A tyrosine on one of the target's helices, flanked by leucines and a valine, offers a binder both an aromatic ring and a polar hydroxyl. The target is a helix-turn-helix transcriptional regulator from Hyphomicrobiales, and the binder is a 75-residue helical miniprotein. All structures and changes in binding described here are computed, and none is measured.

Target sequence: MASDQEKFEKQERAKRLKAARETAGISGPKGVVSASDGQINENVYKGHESGRNGFSVSDGRVYADLFDVSLEWLYLGEGSPTKSKPIARKAKGETEVKELLRQIEGLPEAAIEPLWGLVTFYLPKGDDQSEDSPSRDQSEPASLHRV

Starting binder: SRRERRRALEILLQIFRRVYRIVLRRYERLAASAAAGGHMSPGRVAFMLAMMEDDLEHLEEIIRALEREIAELEQ

The two are predicted to dock like this:
Amino acid sequence: MASDQEKFEKQERAKRLKAARETAGISGPKGVVSASDGQINENVYKGHESGRNGFSVSDGRVYADLFDVSLEWLYLGEGSPTKSKPIARKAKGETEVKELLRQIEGLPEAAIEPLWGLVTFYLPKGDDQSEDSPSRDQSEPASLHRV
Amino acid sequence: SRRERRRALEILLQIFRRVYRIVLRRYERLAASAAAGGHMSPGRVAFMLAMMEDDLEHLEEIIRALEREIAELEQ
Repeated sequence: MASDQEKFEKQERAKRLKAARETAGISGPKGVVSASDGQINENVYKGHESGRNGFSVSDGRVYADLFDVSLEWLYLGEGSPTKSKPIARKAKGETEVKELLRQIEGLPEAAIEPLWGLVTFYLPKGDDQSEDSPSRDQSEPASLHRV
Repeated sequence: SRRERRRALEILLQIFRRVYRIVLRRYERLAASAAAGGHMSPGRVAFMLAMMEDDLEHLEEIIRALEREIAELEQ
């Protein structure tokens, strides 16, 4: 038996899903199917947006990417609904890395952007966290190779 | 060129292996903190662990794909 809090959270999650779709300019469930290239089933989406059925974190990840909203906000209601805007933040080598990834057999096209996102999130160039990077000052000039 | 491509893929493999280790360490720390009775919301911990598990799975797949591609270029 779900608690009143759990029912409330499911309903609020569905409201945020609908708001995210509307802010993304997608007019309805058929638009969601089209925008996802058929990855999302129309009837399943209707159940999620209406609050009739709860959606999983895995489903939420798909919706958050499609509508360009924060998954934490969409699923938990925490933080801002907008991601930090990725205003063409081109990391050095992004185009080259993505081209290499596209040539790998068995790697779906849809996986490329998320994999690049993991690289930039965990290894950001401008992040001065100085985790164990500098093992020996510049014993290897890997940071300044011409590429 | 084939040698240039192989070298580029090897660099990329090292990058993804490094990311994999970072994610795995953070995952293990969070799981250990949760088992010790941390004060984080159980729902938030489960969400974060599920996210990291999904990330680790994708990282394993790209690492394996890169290893295969590099091995094929060495033939």

The binder's first helix lays V19, I22, V23 and R26 against that tyrosine, Y122, while L9, L12 and F16 cover a hydrophobic stretch including target L100, L101 and L115. From the second helix, F47 nestles among target V57, L71, Y75 and L76. Binder D54 and D55 pair with target R61, and binder R44 with target E72 and E78. This design serves as the current lead until a variant improves on it.

Upon M48→Y + E69→K, the complex is predicted to form less readily. Both positions lie in the second helix, where M48 has no lasting contact and E69 only grazes target Q103, I104 and E105. The variant cannot be placed reliably, so contacts do not explain the decline, and it is set aside.

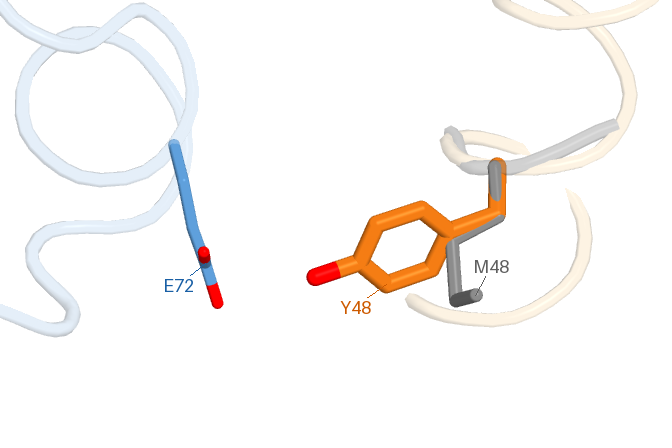
M48→Y near target E72, with the variant laid onto the earlier pose, the old side chain gray, the new one orange and the target blue. Throughout, dashed lines are the polar contacts of just the one model drawn; the description keeps to bonds found in a majority of the models.

Relative to the current lead, L9→F + V23→A + M48→Y is predicted to bind better. Where L9 touches only target L100, the larger phenylalanine also reaches Q103 and I104. A23 still meets target Y122, and Y48 finds target P141. The binder shifts, gaining hydrogen bonds from D55 to target Y122 and from E69 to the backbone of target E105, but losing the R5 bond to target Q103 and the R44 pairing with target E72. Broader packing may underlie the gain, and the return of Y48 casts suspicion on K69 in the previous step. All three mutations are carried forward in the new lead.

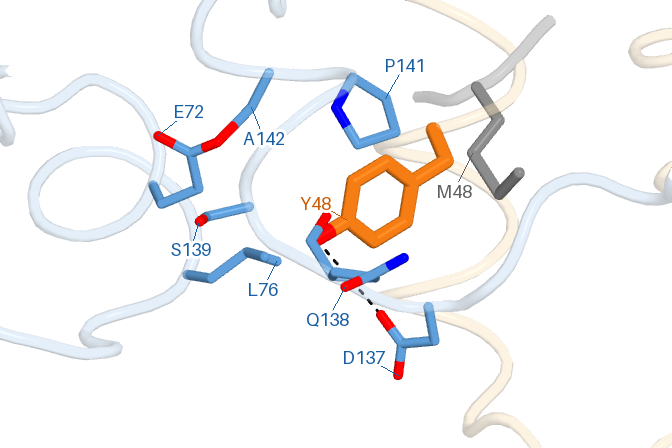
M48→Y among target E72, L76 and P141.

The F16→T + A65→L variant is expected to bind the target far worse, and the model finds no convincing placement for it. In the lead, F16 spans target L101, L115 and V119, whereas A65 merely brushes target I104. A small, polar threonine would plausibly leave that greasy patch unfilled, although the leucine may share the blame.

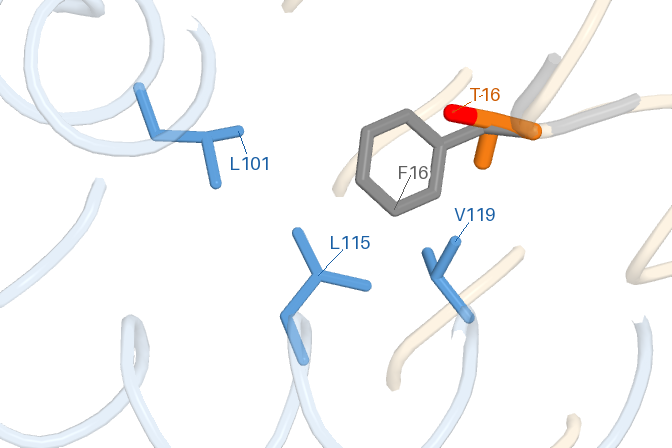
F16→T beside target L101, L115 and V119.

The predicted affinity of R29→K + D54→H is seemingly lower than the lead's. Lysine gives up the contact that R29 makes with target P134. Histidine still rests against target R61 but forms no salt bridge, and neighbouring D55 loses its own bridge to that arginine. Either mutation could be responsible.

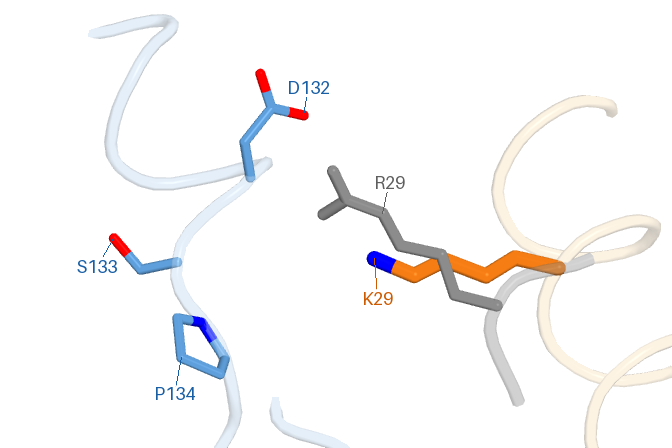
R29→K near target D132, S133 and P134.

The binder is next altered by A46→E + M51→E + A65→K, and its modelled grip is greatly loosened. A46 and A65 contribute little contact in the lead, but M51 lies against target L71. No dependable pose emerges. Placing charge beside a hydrophobic surface may be costly, since the charged group must shed water.

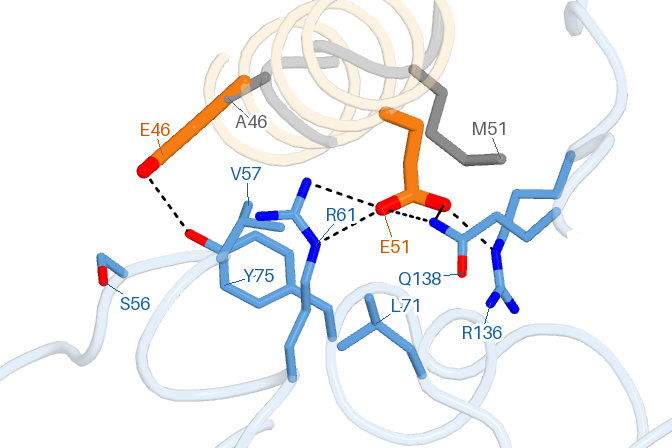
M51→E and A46→E near target V57, R61, L71 and Y75.

With F9→K + I15→V, the computed complex forms far less readily. Lysine keeps none of the ring's packing on target L100, Q103 and I104. As the binder moves, position 15 trades target V119 for L101, and binder I62 leaves target L107. Position 9 appears to suit a nonpolar side chain, though this step does not test it alone.

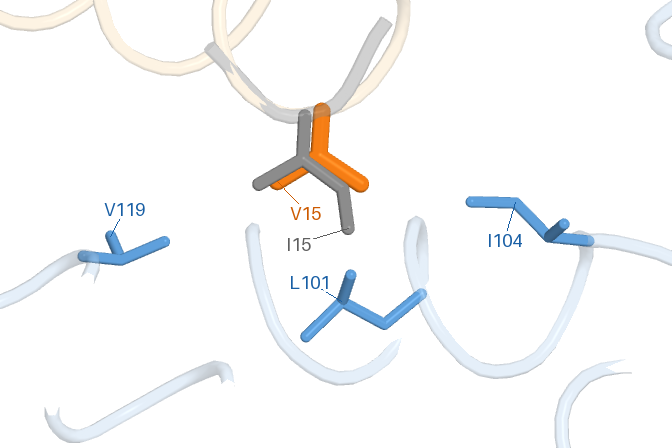
I15→V with target L101, I104 and V119, the old binder laid onto the new pose.

Against the lead, A8→P + L12→F + R18→L is predicted to bind much worse. The binder adopts another pose, in which positions 8 and 12 abandon the surface around target L100. Residue 18, formerly touching target L123 and paired with E131, lands on L100 and L101 instead. A proline-distorted helix, an oversized ring or the missing charge could each contribute.

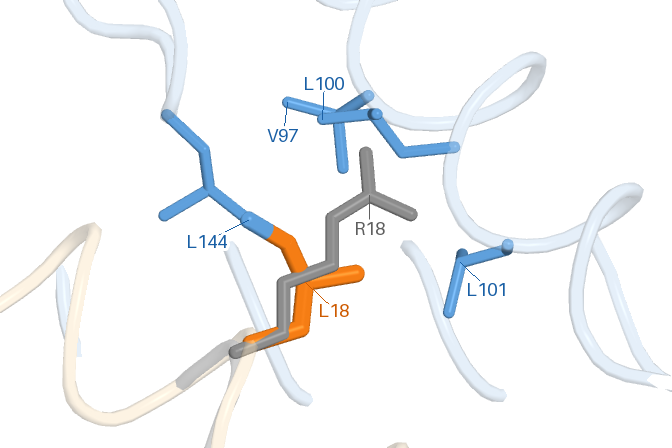
R18→L with target V97, L100 and L101, the old binder laid onto the new pose.

The F9→E + F47→W variant is also computed to bind far worse. Glutamate retains only a glancing contact with target I104. Tryptophan keeps the partners of F47, target V57, L71, E72, Y75 and L76, but the pose shifts. New contacts from binder S41 and P42 to the target's N-terminal region evidently do not offset the losses, which include binder I62 against target L101. As with lysine, a charge at position 9 seems a poor substitute for the ring.

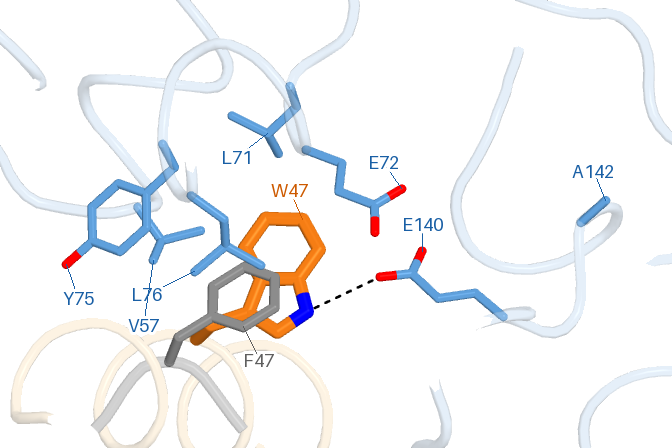
F47→W among target V57, L71, E72, Y75 and L76.

For A8→E + R26→L + R44→Y, the expected affinity is much lower than the lead's. Positions 8 and 26 stay on target L100 and Y122 respectively, despite some movement of the binder. The clearest loss is at position 44, where neutral tyrosine cannot replace the salt bridge to target E78, suggesting that this pairing helps secure the second helix.

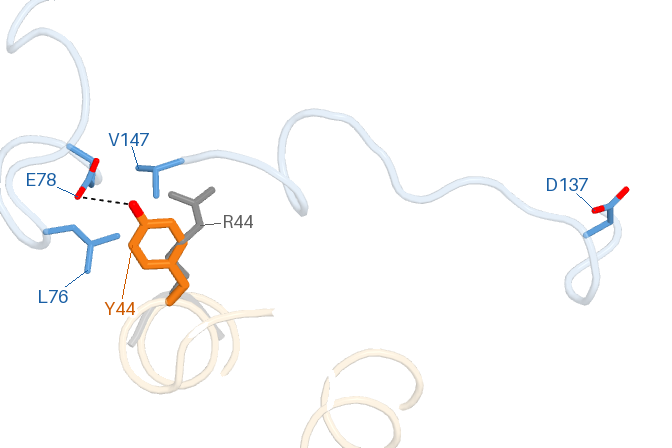
R44→Y near target L76 and E78.

Introducing I22→L + D55→F + E69→K loosens the predicted grip, and the binder settles in a different arrangement. Residue 22 leaves target Y122. Phenylalanine at 55 can reproduce neither the salt bridge to target R61 nor the hydrogen bond to Y122, and moves to the surface around V97 and L100. K69 loses the bond to the backbone of target E105. These polar contacts may help specify how the helices sit.

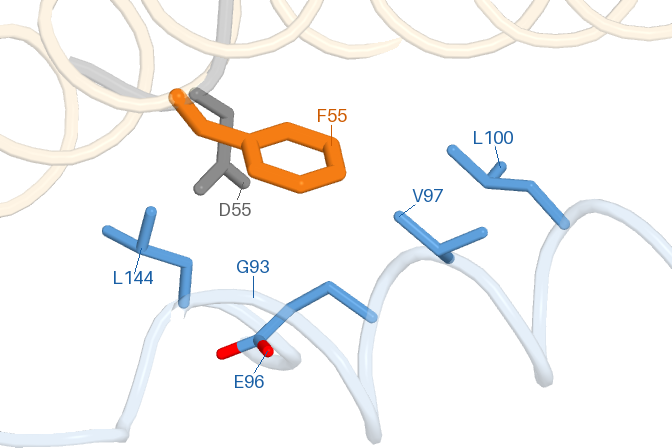
D55→F with target G93, E96, V97 and L100, the old binder laid onto the new pose.

Upon A8→F + A50→Q + D55→E, the modelled complex forms far less readily and has no trustworthy geometry. The two alanines sit against target L100 and V57 respectively, where larger groups may not fit. Glutamate preserves the charge of D55, but its extra length could misalign it with target R61 and Y122.

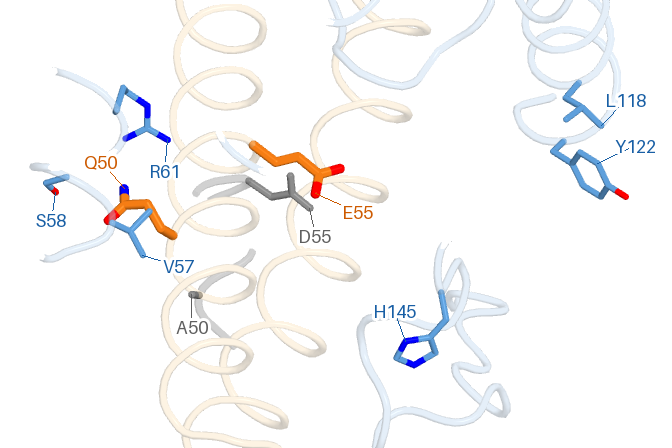
D55→E and A50→Q near target V57, R61, L118 and Y122.

Compared with the lead, A8→W + V19→M + A23→V is expected to bind far worse, again without a reliable pose. Each mutation enlarges a side chain already in contact: A8 with target L100, V19 with V119, Y122 and L123, and A23 with Y122. Crowding is a reasonable inference. Valine at 23 is the least suspect, since the starting design accommodates it.

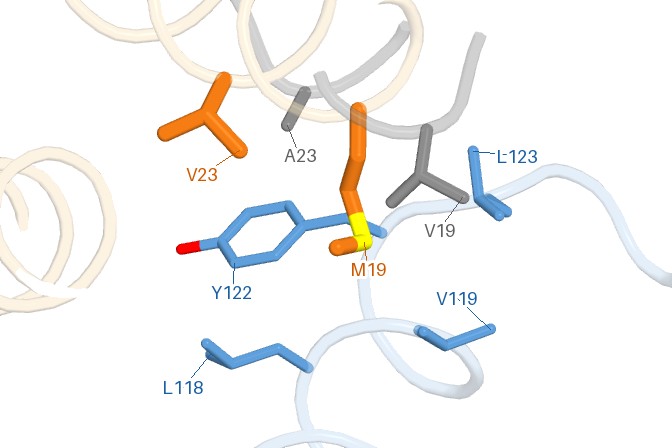
V19→M and A23→V beside target L118, V119, Y122 and L123.

The F16→M + R18→G variant is computed to bind worse. Methionine keeps target V119 but not L101 or L115, and glycine has no side chain to reach target L123 or E131. In the shifted pose, binder I15 also leaves target V119. Together with the threonine variant, this hints that position 16 benefits from a broad ring, although glycine may also weaken the helix.

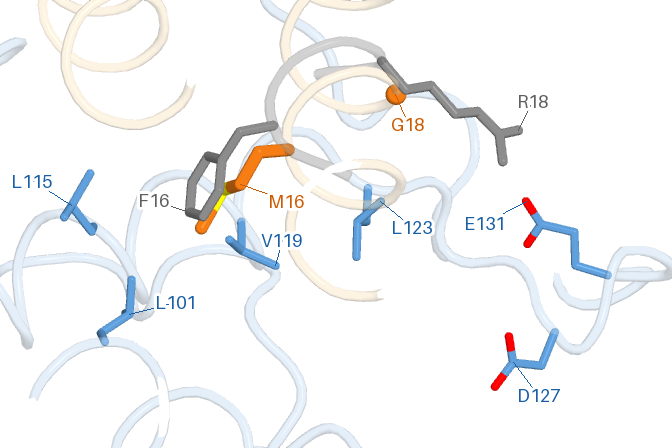
R18→G and F16→M with target L101, L115, V119, L123 and E131.

Seemingly, A23→Q + F47→Y has a far lower predicted affinity than the lead. Glutamine adds a hydrogen bond to target Y122, but tyrosine at 47 loses target V57. The binder shifts, L12 parts from target L101, and D55 from target R61. Further hydrogen bonds, from binder S41 and R68, do not rescue it, perhaps because added bulk at either mutated site disturbs the fit.

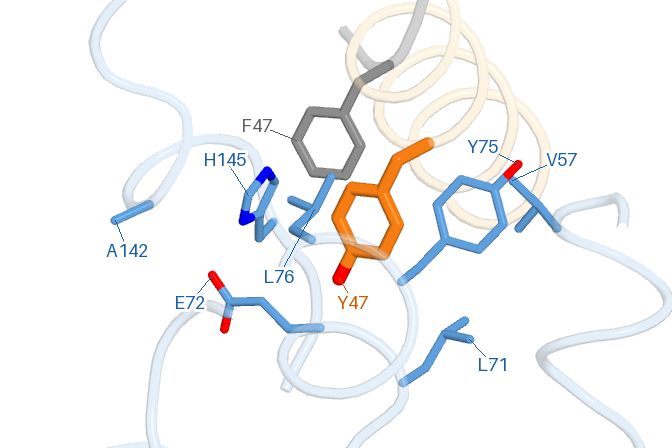
F47→Y among target V57, L71, E72, Y75 and L76.

When the binder is altered by L12→P + V19→A + D54→L, its modelled grip stays about as it was. Proline retains target V97 and L100 but not L101, alanine only skims target Y122 and L123, and leucine exchanges the salt bridge for packing on target S58 and R61. New hydrogen bonds from binder R5 and R18 may offset lost contacts at F9 and E69. The tolerance of proline within a helix is surprising and deserves caution. The lead is retained.

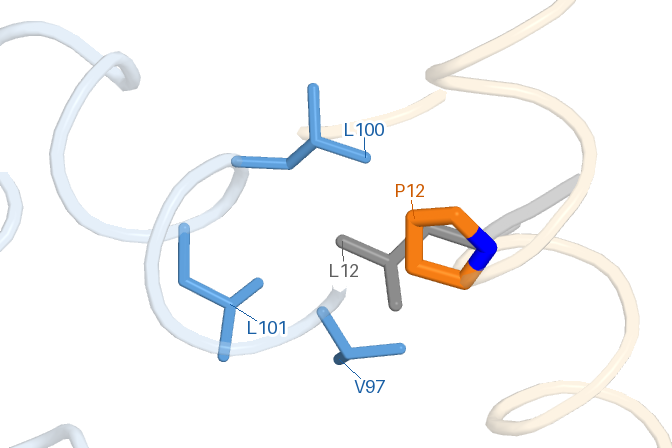
L12→P beside target V97, L100 and L101.

With G43→M + R44→K + D55→Q, the complex is expected to form far less readily, and its arrangement is uncertain. G43 barely reaches target L76 in the lead, and methionine would add bulk there. Lysine shortens the reach toward target E78, while glutamine removes the charge facing target R61. Without a firm pose, these effects cannot be separated.

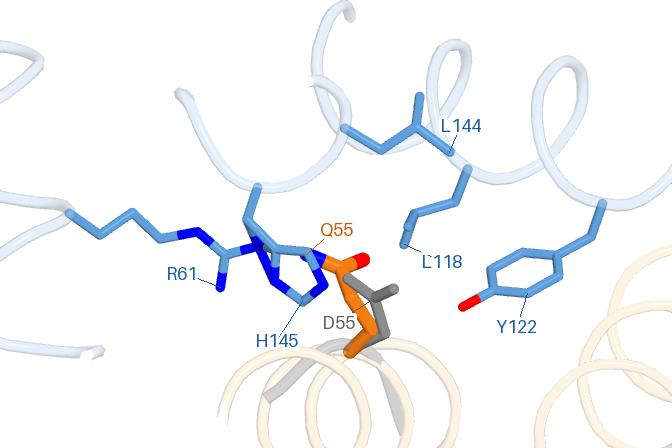
D55→Q near target R61, L118 and Y122, with the variant laid onto the earlier pose.

Relative to the lead, I22→G + M51→E + I62→V is predicted to bind worse. Glycine almost loses target Y122, and the shorter valine keeps target L115 but not L101 or L107. E51 swaps packing on target L71 for a salt bridge to R61, while binder D54 and D55 lose theirs as the pose shifts. The new ion pair apparently replaces existing ones while hydrophobic coverage shrinks.

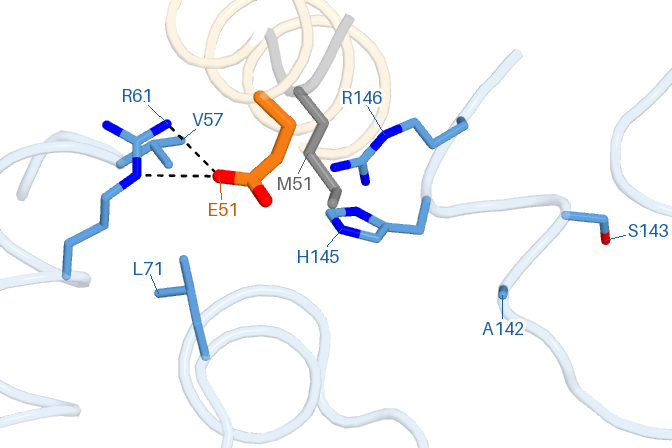
M51→E near target V57, R61 and L71.

The D54→S + L66→I variant is computed to bind the target better and becomes the current lead. Serine gives up the salt bridge and only grazes target R61, and isoleucine has less contact with target I104 than leucine does. Binder F9 and L12 also lose target Q103 and L101 respectively. The contacts do not explain the gain, but alongside the leucine variant it suggests that position 54 need not be charged.

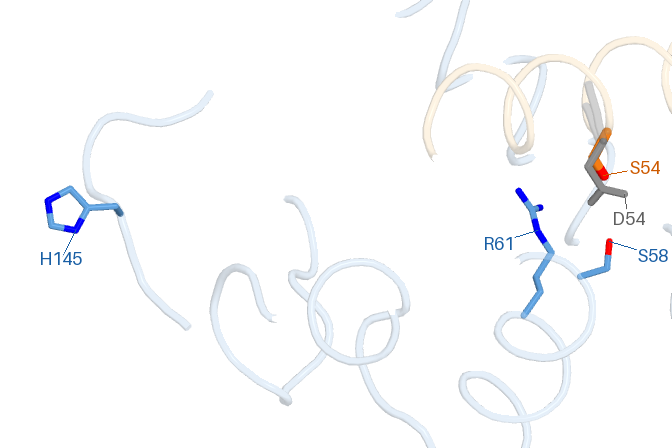
D54→S near target S58, R61 and H145.

This design, carrying L9→F + V23→A + M48→Y + D54→S + L66→I, is the best overall. Its interface is modelled with confidence, and it is predicted to bind far better than the starting design.

Final binder: SRRERRRAFEILLQIFRRVYRIALRRYERLAASAAAGGHMSPGRVAFYLAMMESDLEHLEEIIRAIEREIAELEQ

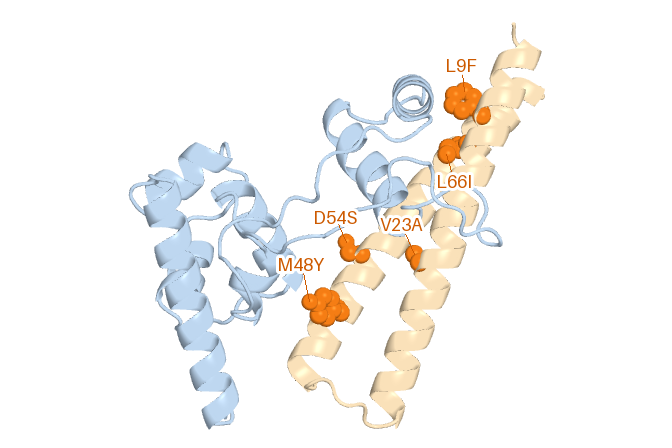
The final complex, with the target pale blue, the binder pale orange and side chains that differ from the start as orange spheres.

The predictions favor continuous hydrophobic coverage of this target, with side chains closely matched to the space available. Because every step combines mutations, the individual preferences remain inferences. They point to phenylalanine at binder position 9 for target L100 and I104, at 16 for L101, L115 and V119, and at 47 for the pocket around V57 and Y75. Isoleucine at 62 usefully spans target L101, L107 and L115. Target Y122 is served by binder V19, I22, A23 and R26, while small residues suit positions 8 and 50.

Among polar residues, the predictions favor keeping binder R44 for target E78, D55 for its hydrogen bond to Y122, and E69 for the backbone of E105, whereas a salt bridge from position 54 appears dispensable. They argue against charge at positions 9 and 51, smaller side chains at 16 and 62, added bulk at 8 and 47, and new polar contacts obtained at the expense of established packing.